Interviewer: How does a nanobody grip a surface where greasy side chains lie among charges of both signs? The target is a bacterial PqqD family protein.

Target sequence: MLMLSSTVSIKHEEENYMLFDNSNGNIYKINEVSHKILSLCDGENSNENIILSLTNEFDVAKADVKKDFNDLIKILLNKQYIYDNDN

Starting nanobody: QVQLQESGGGLVQAGGSLRLSCAASGRTFSKYVIGWFRQAPGKEREFVTAIGFDGRPTNYADSVKGRFTISRDNAKNTAYLQMNSLKPEDTAVYYCAGSSFEGSIDESDYQYWGQGTQVTVSS

Predicted structure:
């Protein structure tokens, strides 16, 4: 299951969603969907559970959510912002 | 899934202007940052500019500041790159790209890519 790296922090203030890379001091503004995905990367949610939560919260077709989710997690895994605790 | 297609490239004389378009198609699950990159012959692909989730430009490469302007029309799912005062060194293949991250100039942070459009600036 996906886990947020200990070097990464996420924050929501008003309209702004942010990701802090504490390993190098970089700060990124991210979209609401990406913030939601990262907030569910706690080692207790399956990928299917995260996709379902997004489908329900944002009222978007599951197929579209699944594709966007898979594309984003590839980038986040490559940057080591998340990891799979089953790997 | 977002699919991106560039248009508006071509041959233009130095000092001229050109406007590139990046049309996004497919369902928009979430808003994306739209960025422009370019690759000149024999060089690595480099960041040009990007426009954020709210339609505000986020960054411009120093080499294009004051000459290039990025904008977007969310009703048409299209971003534009207005290129003025073009120089021969602006000759490159221009790519539009989409990202979930605002403020990044790193191409590895961009999830979606167009196929590129050629811009050639002659003296």
């Amino acid at each position: 299951m996906l886990m947020l790296s200990s070097t990464v922090s996420i924050k929501h203030e008003e309209e702004n969603y942010m990701l802090f890379d504490n390993s190098n001091g970089n700060i990124y503004k991210i979209n609401e969907v990406s913030h939601k995905i990262l907030s569910l990367c706690d080692g207790e949610n399956s990928n299917e559970n995260i996709i379902l939560s997004l489908t329900n919260e944002f009222d978007v077709a599951k197929a579209d959510v699944k594709k966007d989710f898979n594309d984003l997690i590839k980038i986040l895994l490559n940057k080591q912002y998340i990891y799979d605790n089953d790997n | 899934q977002v699919q991106l297609q560039e248009s508006g490239g071509g041959l233009v004389q130095a000092g001229g202007s050109l406007r590139l378009s990046c049309a996004a198609s497919g369902r928009t699950f979430s808003k994306y940052v739209i960025g422009w990159f370019r690759q000149a012959p024999g060089k690595e692909r480099e960041f040009v500019t990007a426009i954020g989730f709210d339609g505000r430009p986020t960054n411009y490469a120093d080499s294009v500041k004051g000459r290039f302007t990025i904008s977007r029309d969310n009703a048409k799912n299209t971003a534009y790159l207005q290129m003025n005062s073009l120089k021969p060194e602006d000759t490159a293949v221009y790519y539009c790209a989409g990202s979930s991250f605002e403020g990044s100039i790193d191409e590895s942070d961009y999830q979606y890519w167009g196929q590129g459009t050629q811009v050639t600036v002659s003296s």

Designer: It has to cover the nonpolar groups while leaving the charged ones with partners or water. The site spans helices, strands and a loop, approached by the binder's three recognition loops, CDR1 to CDR3. Numbering is sequential along each chain, with no antibody scheme. Every structure and effect here is a prediction, and none rests on a binding measurement.

Interviewer: The first step changes the binder's Ser108 to Glu, in CDR3. What happens?

Designer: Predicted binding is essentially unchanged. Serine only grazes target Ile75, and glutamate adds just a faint touch on target Asn78. Ser108 stays.

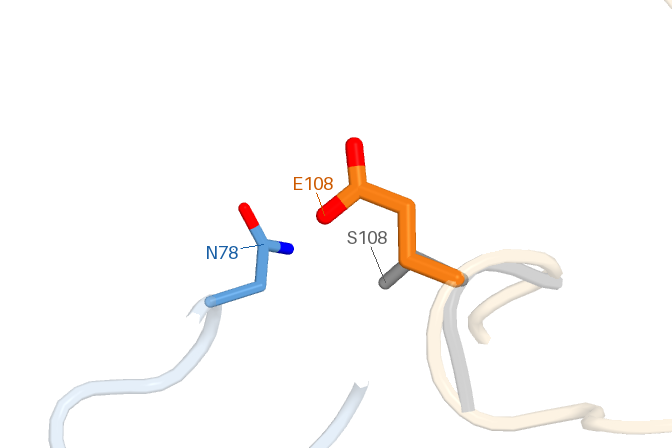
Ser108 to Glu near target Asn78, with the old side chain gray, the new one orange and target residues blue. In every panel, a dashed line is a polar contact in that particular model; some don't hold up in repeat predictions, and the text doesn't count them.

Interviewer: What about Phe53 to Arg in CDR2, with Ser100 to Phe in CDR3?

Designer: The pair is predicted to impair binding severely. Phe53 lies against target Lys29, Ile30 and Asn31, while Ser100 skims that stretch. The variant has no reliable placement, so losing one ring or crowding in another could be responsible. Neither is kept.

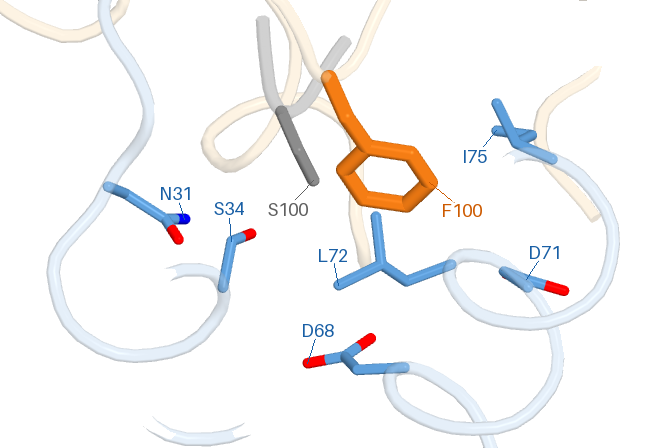
Ser100 to Phe, with target Asn31, Ser34 and Leu72.

Interviewer: And Lys31 to Leu, Ile34 to Met, Arg56 to Gly and Gln111 to Ala?

Designer: Together they leave predicted binding about level, and are dropped. Position 31 keeps its hydrogen bond to target Asn31, made through the backbone, and positions 34 and 56 make no lasting contact either way. Ala111 hardly reaches target Ile75, and the binder's Glu102 loses its salt bridge to target Lys29, apparently at little cost.

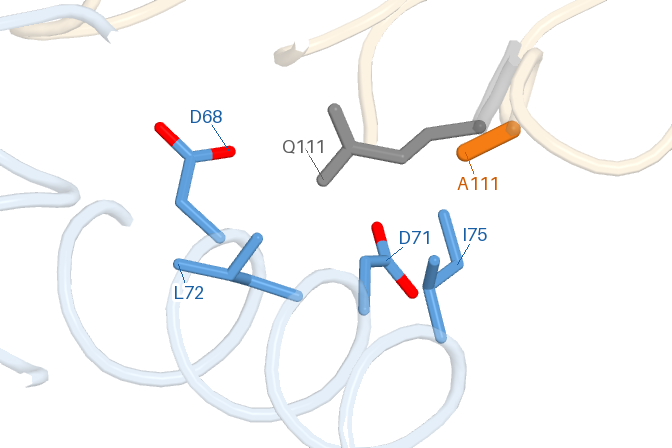
Gln111 to Ala, with target Asp71 and Ile75.

Interviewer: What does Phe53 to Gly do alone?

Designer: It is predicted to impair binding greatly, and the binder's position becomes uncertain. Glycine has no side chain to cover target Lys29 through Asn31, which suggests the current lead depends on that cover. Phe53 remains.

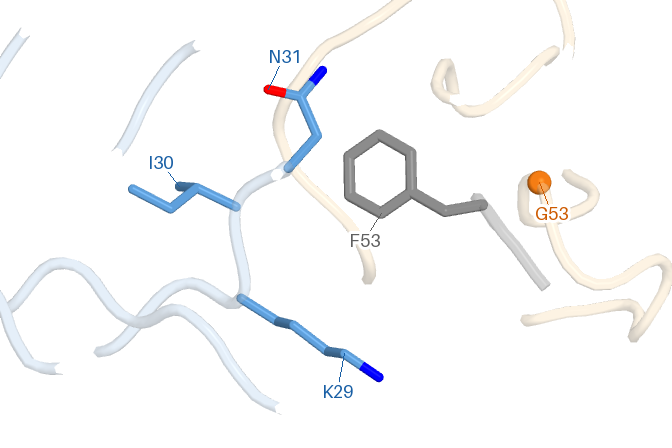
Phe53 to Gly, with target Lys29, Ile30 and Asn31.

Interviewer: How does Gln111 to Glu fare?

Designer: No real change in binding is predicted. Both side chains, similar in shape, rest against target Ile75, so the charge seems unimportant. Glutamine stays.

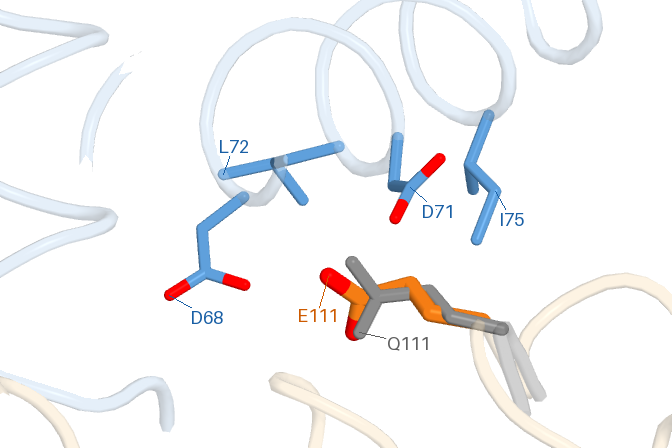
Gln111 to Glu, with target Asp71 and Ile75.

Interviewer: Next come Ser30 to Asp and Tyr32 to Phe in CDR1, with Phe101 to Leu and Glu102 to Leu in CDR3.

Designer: This set is predicted to impair binding and is discarded. In the current lead, Ser30 touches target Val33, Tyr32 hydrogen-bonds to target Asp68, Phe101 meets target Tyr28 and Ile30, and Glu102 holds target Lys29. Without a dependable model of the variant, I cannot separate the four.

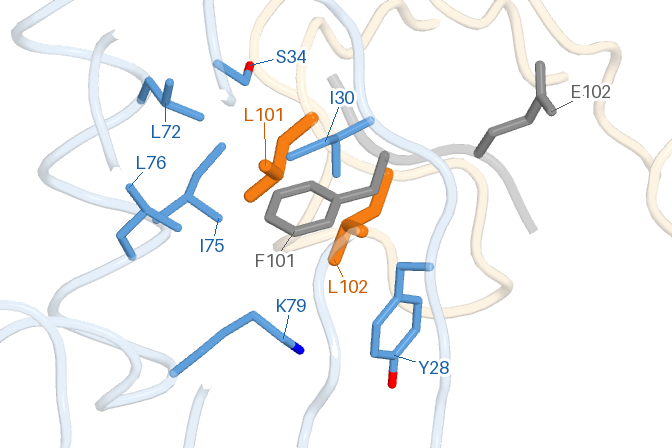
Phe101 to Leu and Glu102 to Leu, with target Tyr28, Ile30 and Leu76.

Interviewer: Then Phe29 to Ile, Glu102 to Val, Ser104 to Phe and Asp109 to Arg?

Designer: These are predicted to impair binding heavily, so none survives. Phe29 normally sits among target Val33, Val60 and Val65, and Ser104 against target Tyr28. The two acids pair with target Lys29 and Lys79. Removing both and adding a positive charge may be costly, but the variant's placement is too doubtful to tell.

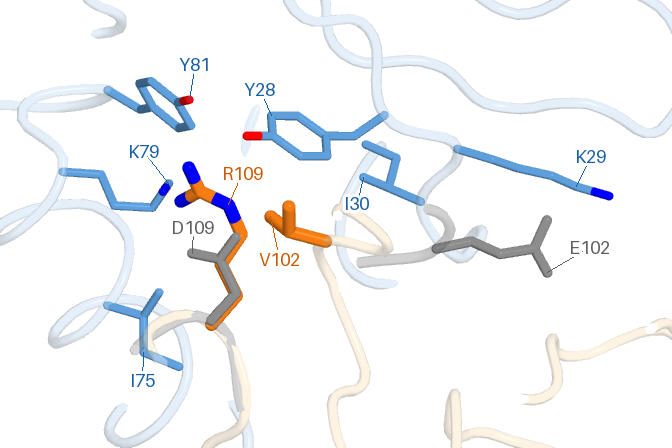
Asp109 to Arg and Glu102 to Val, laid onto the earlier pose, with target Lys29 and Lys79.

Interviewer: What of Phe29 to His, Tyr32 to Phe and Phe101 to Leu?

Designer: They are predicted to improve binding and give the new lead. Leu101 keeps target Tyr28, trading Ile30 for Lys79. His29 retains only target Val60, and Phe32 lacks the hydroxyl that bonded to target Asp68. These mostly lost contacts do not explain the gain. Two of the mutations also appeared in the sixth step, so context matters.

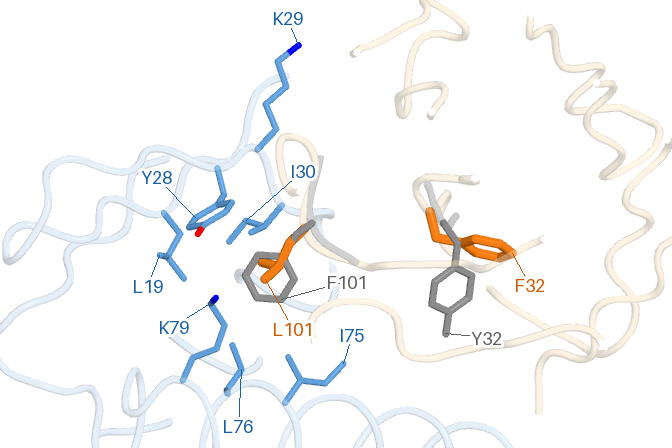
Phe101 to Leu and Tyr32 to Phe, with target Tyr28, Ile30 and Lys79.

Interviewer: And Phe53 to Trp with Asp109 to Phe?

Designer: Predicted binding holds steady. Trp53 covers the same target stretch as phenylalanine. Phe109 exchanges a salt bridge for contact with target Tyr28, Lys79 and Tyr81. The binder's Asp106 takes up target Lys79, while its Glu102 loses the bridge to target Lys29. Gains and losses may cancel, and the current lead stands.

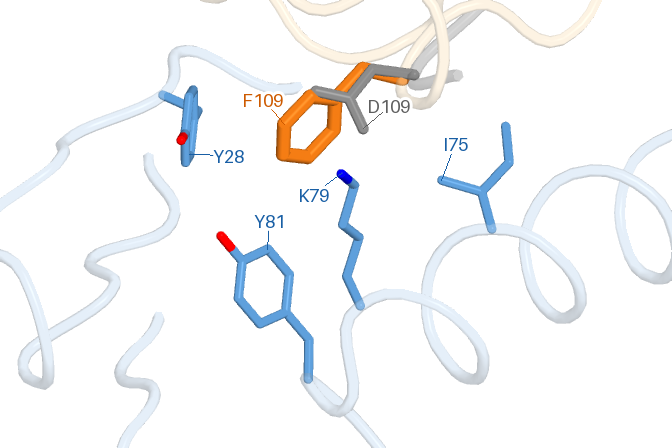
Asp109 to Phe, with target Tyr28, Lys79 and Tyr81.

Interviewer: What about Phe53 to Pro?

Designer: That is predicted to impair binding sharply, leaving no trustworthy arrangement. Proline constrains the backbone and probably cannot cover target Lys29 through Asn31 as an aromatic ring does. It is set aside.

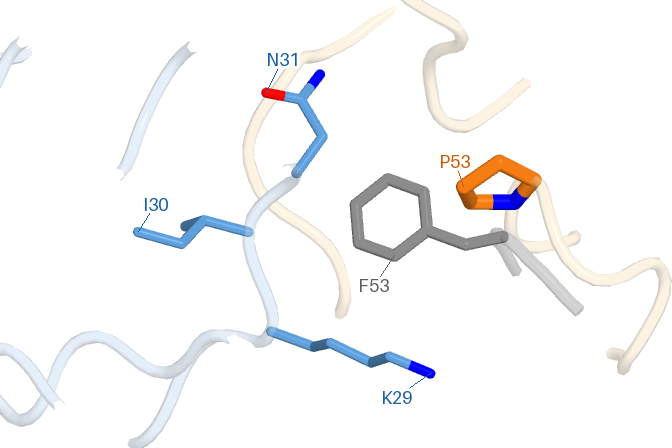
Phe53 to Pro, with target Lys29, Ile30 and Asn31.

Interviewer: How about Lys31 to Asp, in CDR1?

Designer: This mutation is predicted to improve binding and is carried forward. The backbone hydrogen bond to target Asn31 persists and nothing new forms, so contacts offer no explanation. A longer-range effect of reversing the charge is possible.

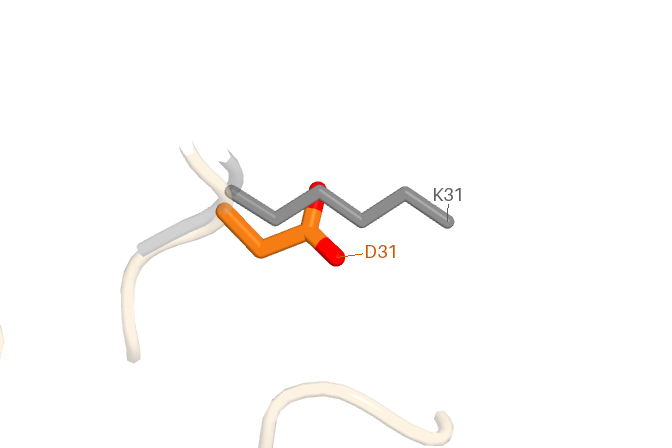
Lys31 to Asp, with no target residue close enough to be drawn.

Interviewer: What follows from Gln111 to Leu and Tyr112 to Glu, in CDR3?

Designer: Both join the current lead, as the pair is predicted to improve binding. Glutamine met only target Ile75, whereas leucine also lies along Asp71 and Lys74 of that helix. Tyr112 was only brushing the surface; glutamate forms a salt bridge with target Lys67, despite the like charge of target Asp71 nearby. The binder's Leu101 also reaches target Leu76. Either mutation could be responsible.

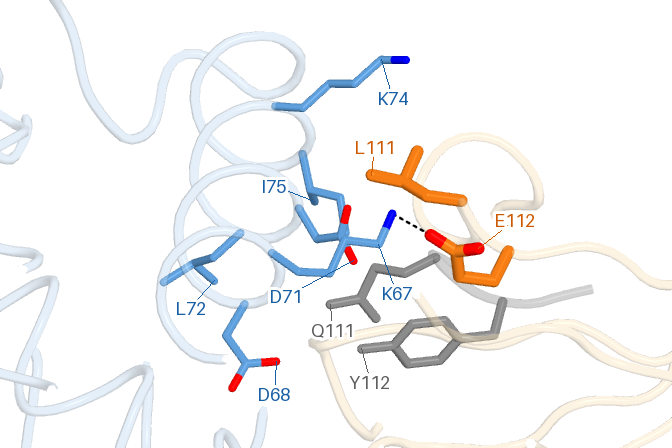
Gln111 to Leu and Tyr112 to Glu, with target Lys67, Asp71, Lys74 and Ile75.

Interviewer: Now Arg27 to Lys, His29 to Asn, Phe53 to Glu and Glu102 to Asp?

Designer: The four are predicted to improve binding, and all are kept. Position 27 loses a salt bridge to target Asp68. Position 29 leaves target Val60 and Asp64 to hydrogen-bond with target Asn31 and Ser34 and, through backbone, Asp68. The binder's Asp31 loses its hydrogen bond, while Asp102 preserves the backbone pairing with target Lys29. Glu53 makes no lasting contact, but the binder's Phe32 now covers target Lys29 through Asn31, which may be why the ring at 53 becomes dispensable.

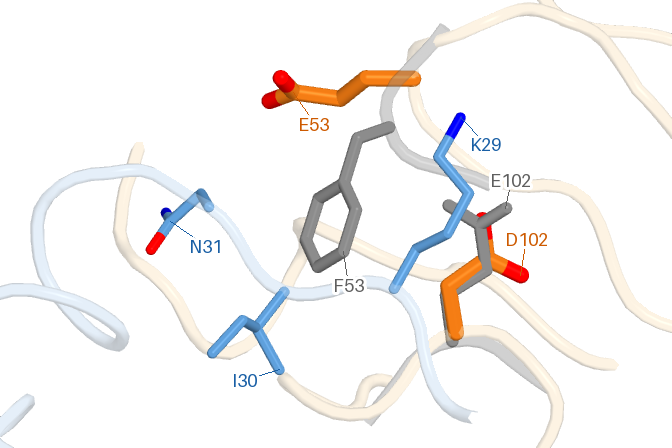
Glu102 to Asp and Phe53 to Glu, with target Lys29, Ile30 and Asn31.

Interviewer: What about Thr28 to Ser, Asn29 to Phe, Phe32 to Tyr and Leu111 to Gln?

Designer: They are predicted to impair binding substantially and are not adopted. Ser28 gains a hydrogen bond to target Asp68, and Phe29 reaches the target's valines but gives up target Ser34. Tyr32 loses target Ile30, Gln111 loses target Lys74, and the binder's Leu101 leaves target Ile75 and Leu76. The binder's Asp106 also parts from target Lys79. The cost may be spread across both loops.

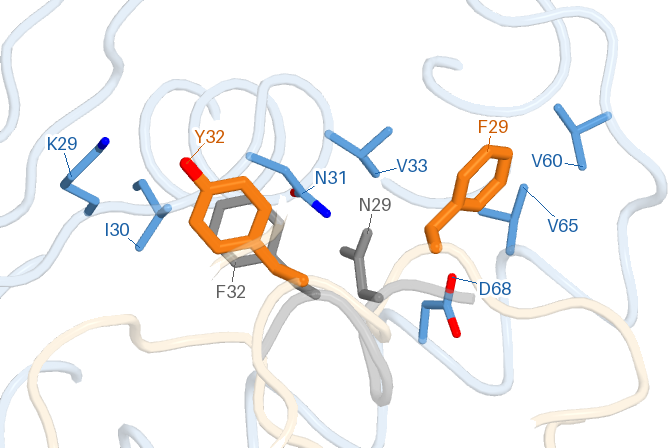
Asn29 to Phe and Phe32 to Tyr, with target Ile30, Asn31, Val33 and Asp68.

Interviewer: And Lys27 to Arg with Asp31 to Lys?

Designer: This step is predicted to impair binding, so the current lead stays. Arg27 gains salt bridges to target Asp64 and Asp68, while neither residue at 31 holds a contact. Since aspartate alone was favored over lysine earlier, I suspect position 31.

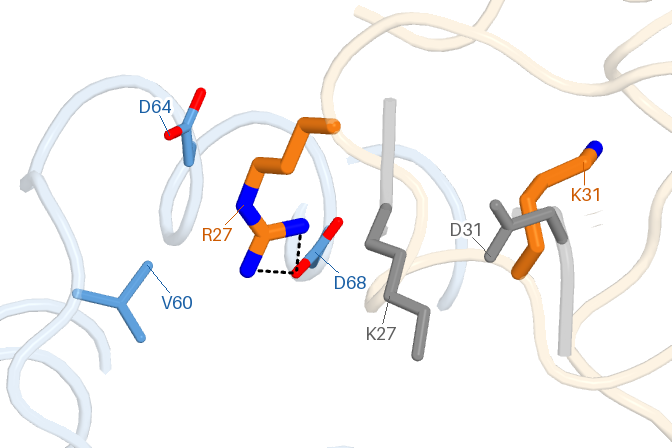
Lys27 to Arg and Asp31 to Lys, with target Asp64 and Asp68.

Interviewer: What about Lys27 to Arg, Asn29 to Phe, Glu53 to Trp and Asp54 to Asn?

Designer: The combination is predicted to impair binding and is dropped. Arg27 pairs with target Asp68, but Phe29 loses the asparagine's hydrogen bonds and Asn54 loses a salt bridge to target Lys29. Trp53 covers target Lys29 through Asn31 while the binder's Phe32 lets go, suggesting the rings compete for one patch.

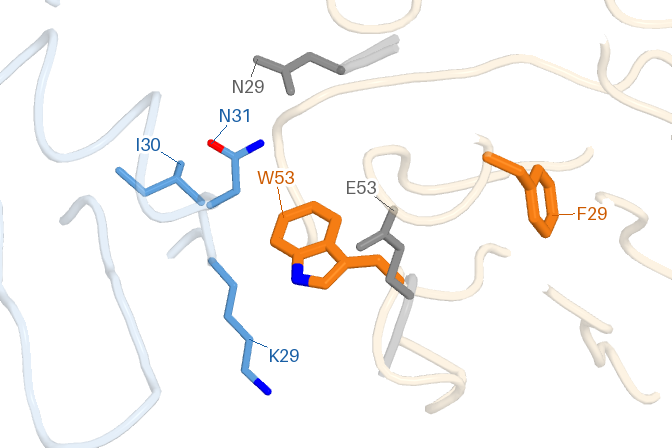
Asn29 to Phe and Glu53 to Trp, with the old binder laid onto the new pose beside target Lys29, Ile30 and Asn31.

Interviewer: And Lys27 to Arg, Asn29 to His and Asp31 to Lys?

Designer: These are predicted to impair binding and are left out. Arg27 only skims target Asp68, and Lys31 finds no partner. His29 hydrogen-bonds to target Asp68 but turns toward target Val60 and Asp64, abandoning Asn31 and Ser34. That shift or the added positive charge could account for it.

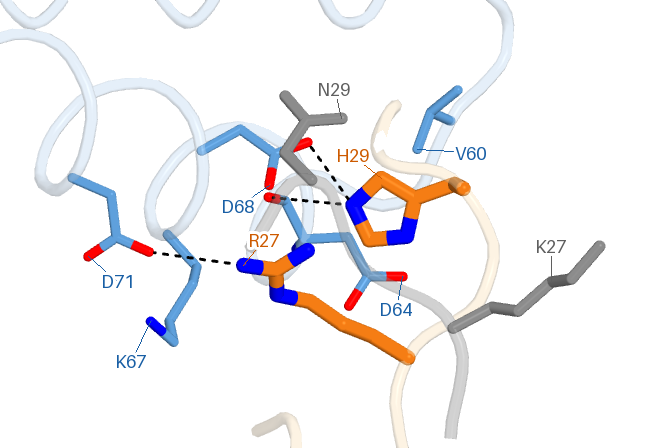
Asn29 to His and Lys27 to Arg, with the old binder laid onto the new pose beside target Val60, Asp64 and Asp68.

Interviewer: What does Glu112 to Arg do?

Designer: Predicted binding scarcely moves, and glutamate stays. Arginine makes no stable contact, losing both the bridge to target Lys67 and the repulsion from target Asp71, which may offset each other. That hints that Leu111 mattered more in their shared step.

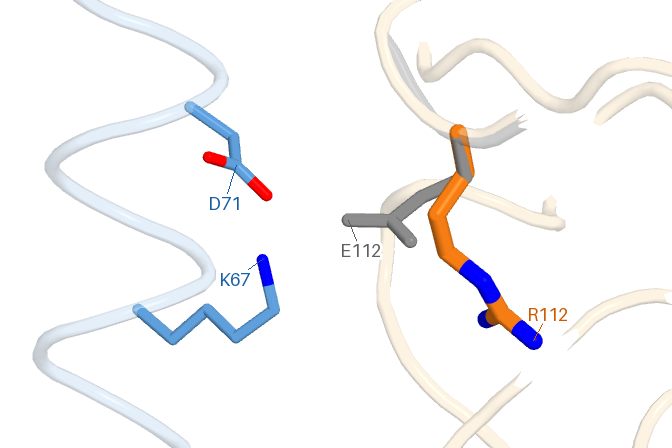
Glu112 to Arg, with target Lys67 and Asp71.

Interviewer: Which design comes out best?

Designer: The one from the thirteenth step, predicted to bind far better than the start, with a confidently modelled interface. It carries Lys27, Asn29, Asp31, Phe32, Glu53, Leu101, Asp102, Leu111 and Glu112.

Final nanobody: QVQLQESGGGLVQAGGSLRLSCAASGKTNSDFVIGWFRQAPGKEREFVTAIGEDGRPTNYADSVKGRFTISRDNAKNTAYLQMNSLKPEDTAVYYCAGSSLDGSIDESDYLEWGQGTQVTVSS

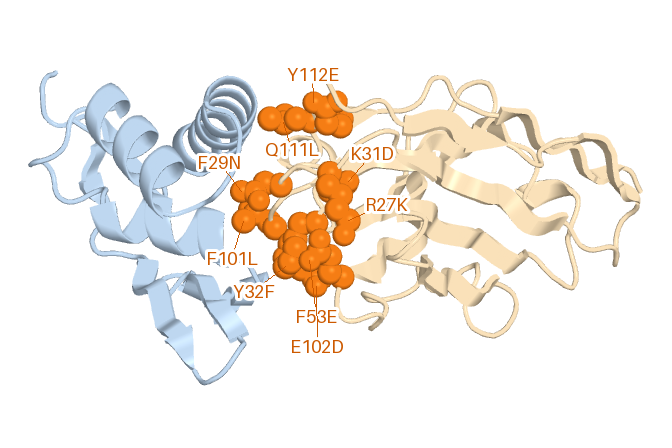
The final complex, target pale blue and binder pale orange, with side chains that differ from the start as orange spheres.

Interviewer: So what does this target want from a binder?

Designer: The predictions favor one aromatic ring over target Lys29 through Asn31, supplied by the binder's Phe32 or, earlier, its Phe53. They favor leucines at binder positions 101 and 111, the first against target Tyr28, Ile75, Leu76 and Lys79, the second along the helix bearing target Ile75. Binder position 29 suits a small polar side chain that can hydrogen-bond to target Asn31 and Ser34. Most of these preferences come from grouped mutations, so they remain inferences.

Around that core, the favored design pairs its Asp54 with target Lys29, its Asp106 and Asp109 with target Lys79, and the backbone at 102 with target Lys29. Binder position 31 prefers aspartate to lysine, while 108 and 112 seem tolerant. Avoid leaving the aromatic patch uncovered, putting a bulky ring back at 29, or assuming that an extra salt bridge will improve predicted binding.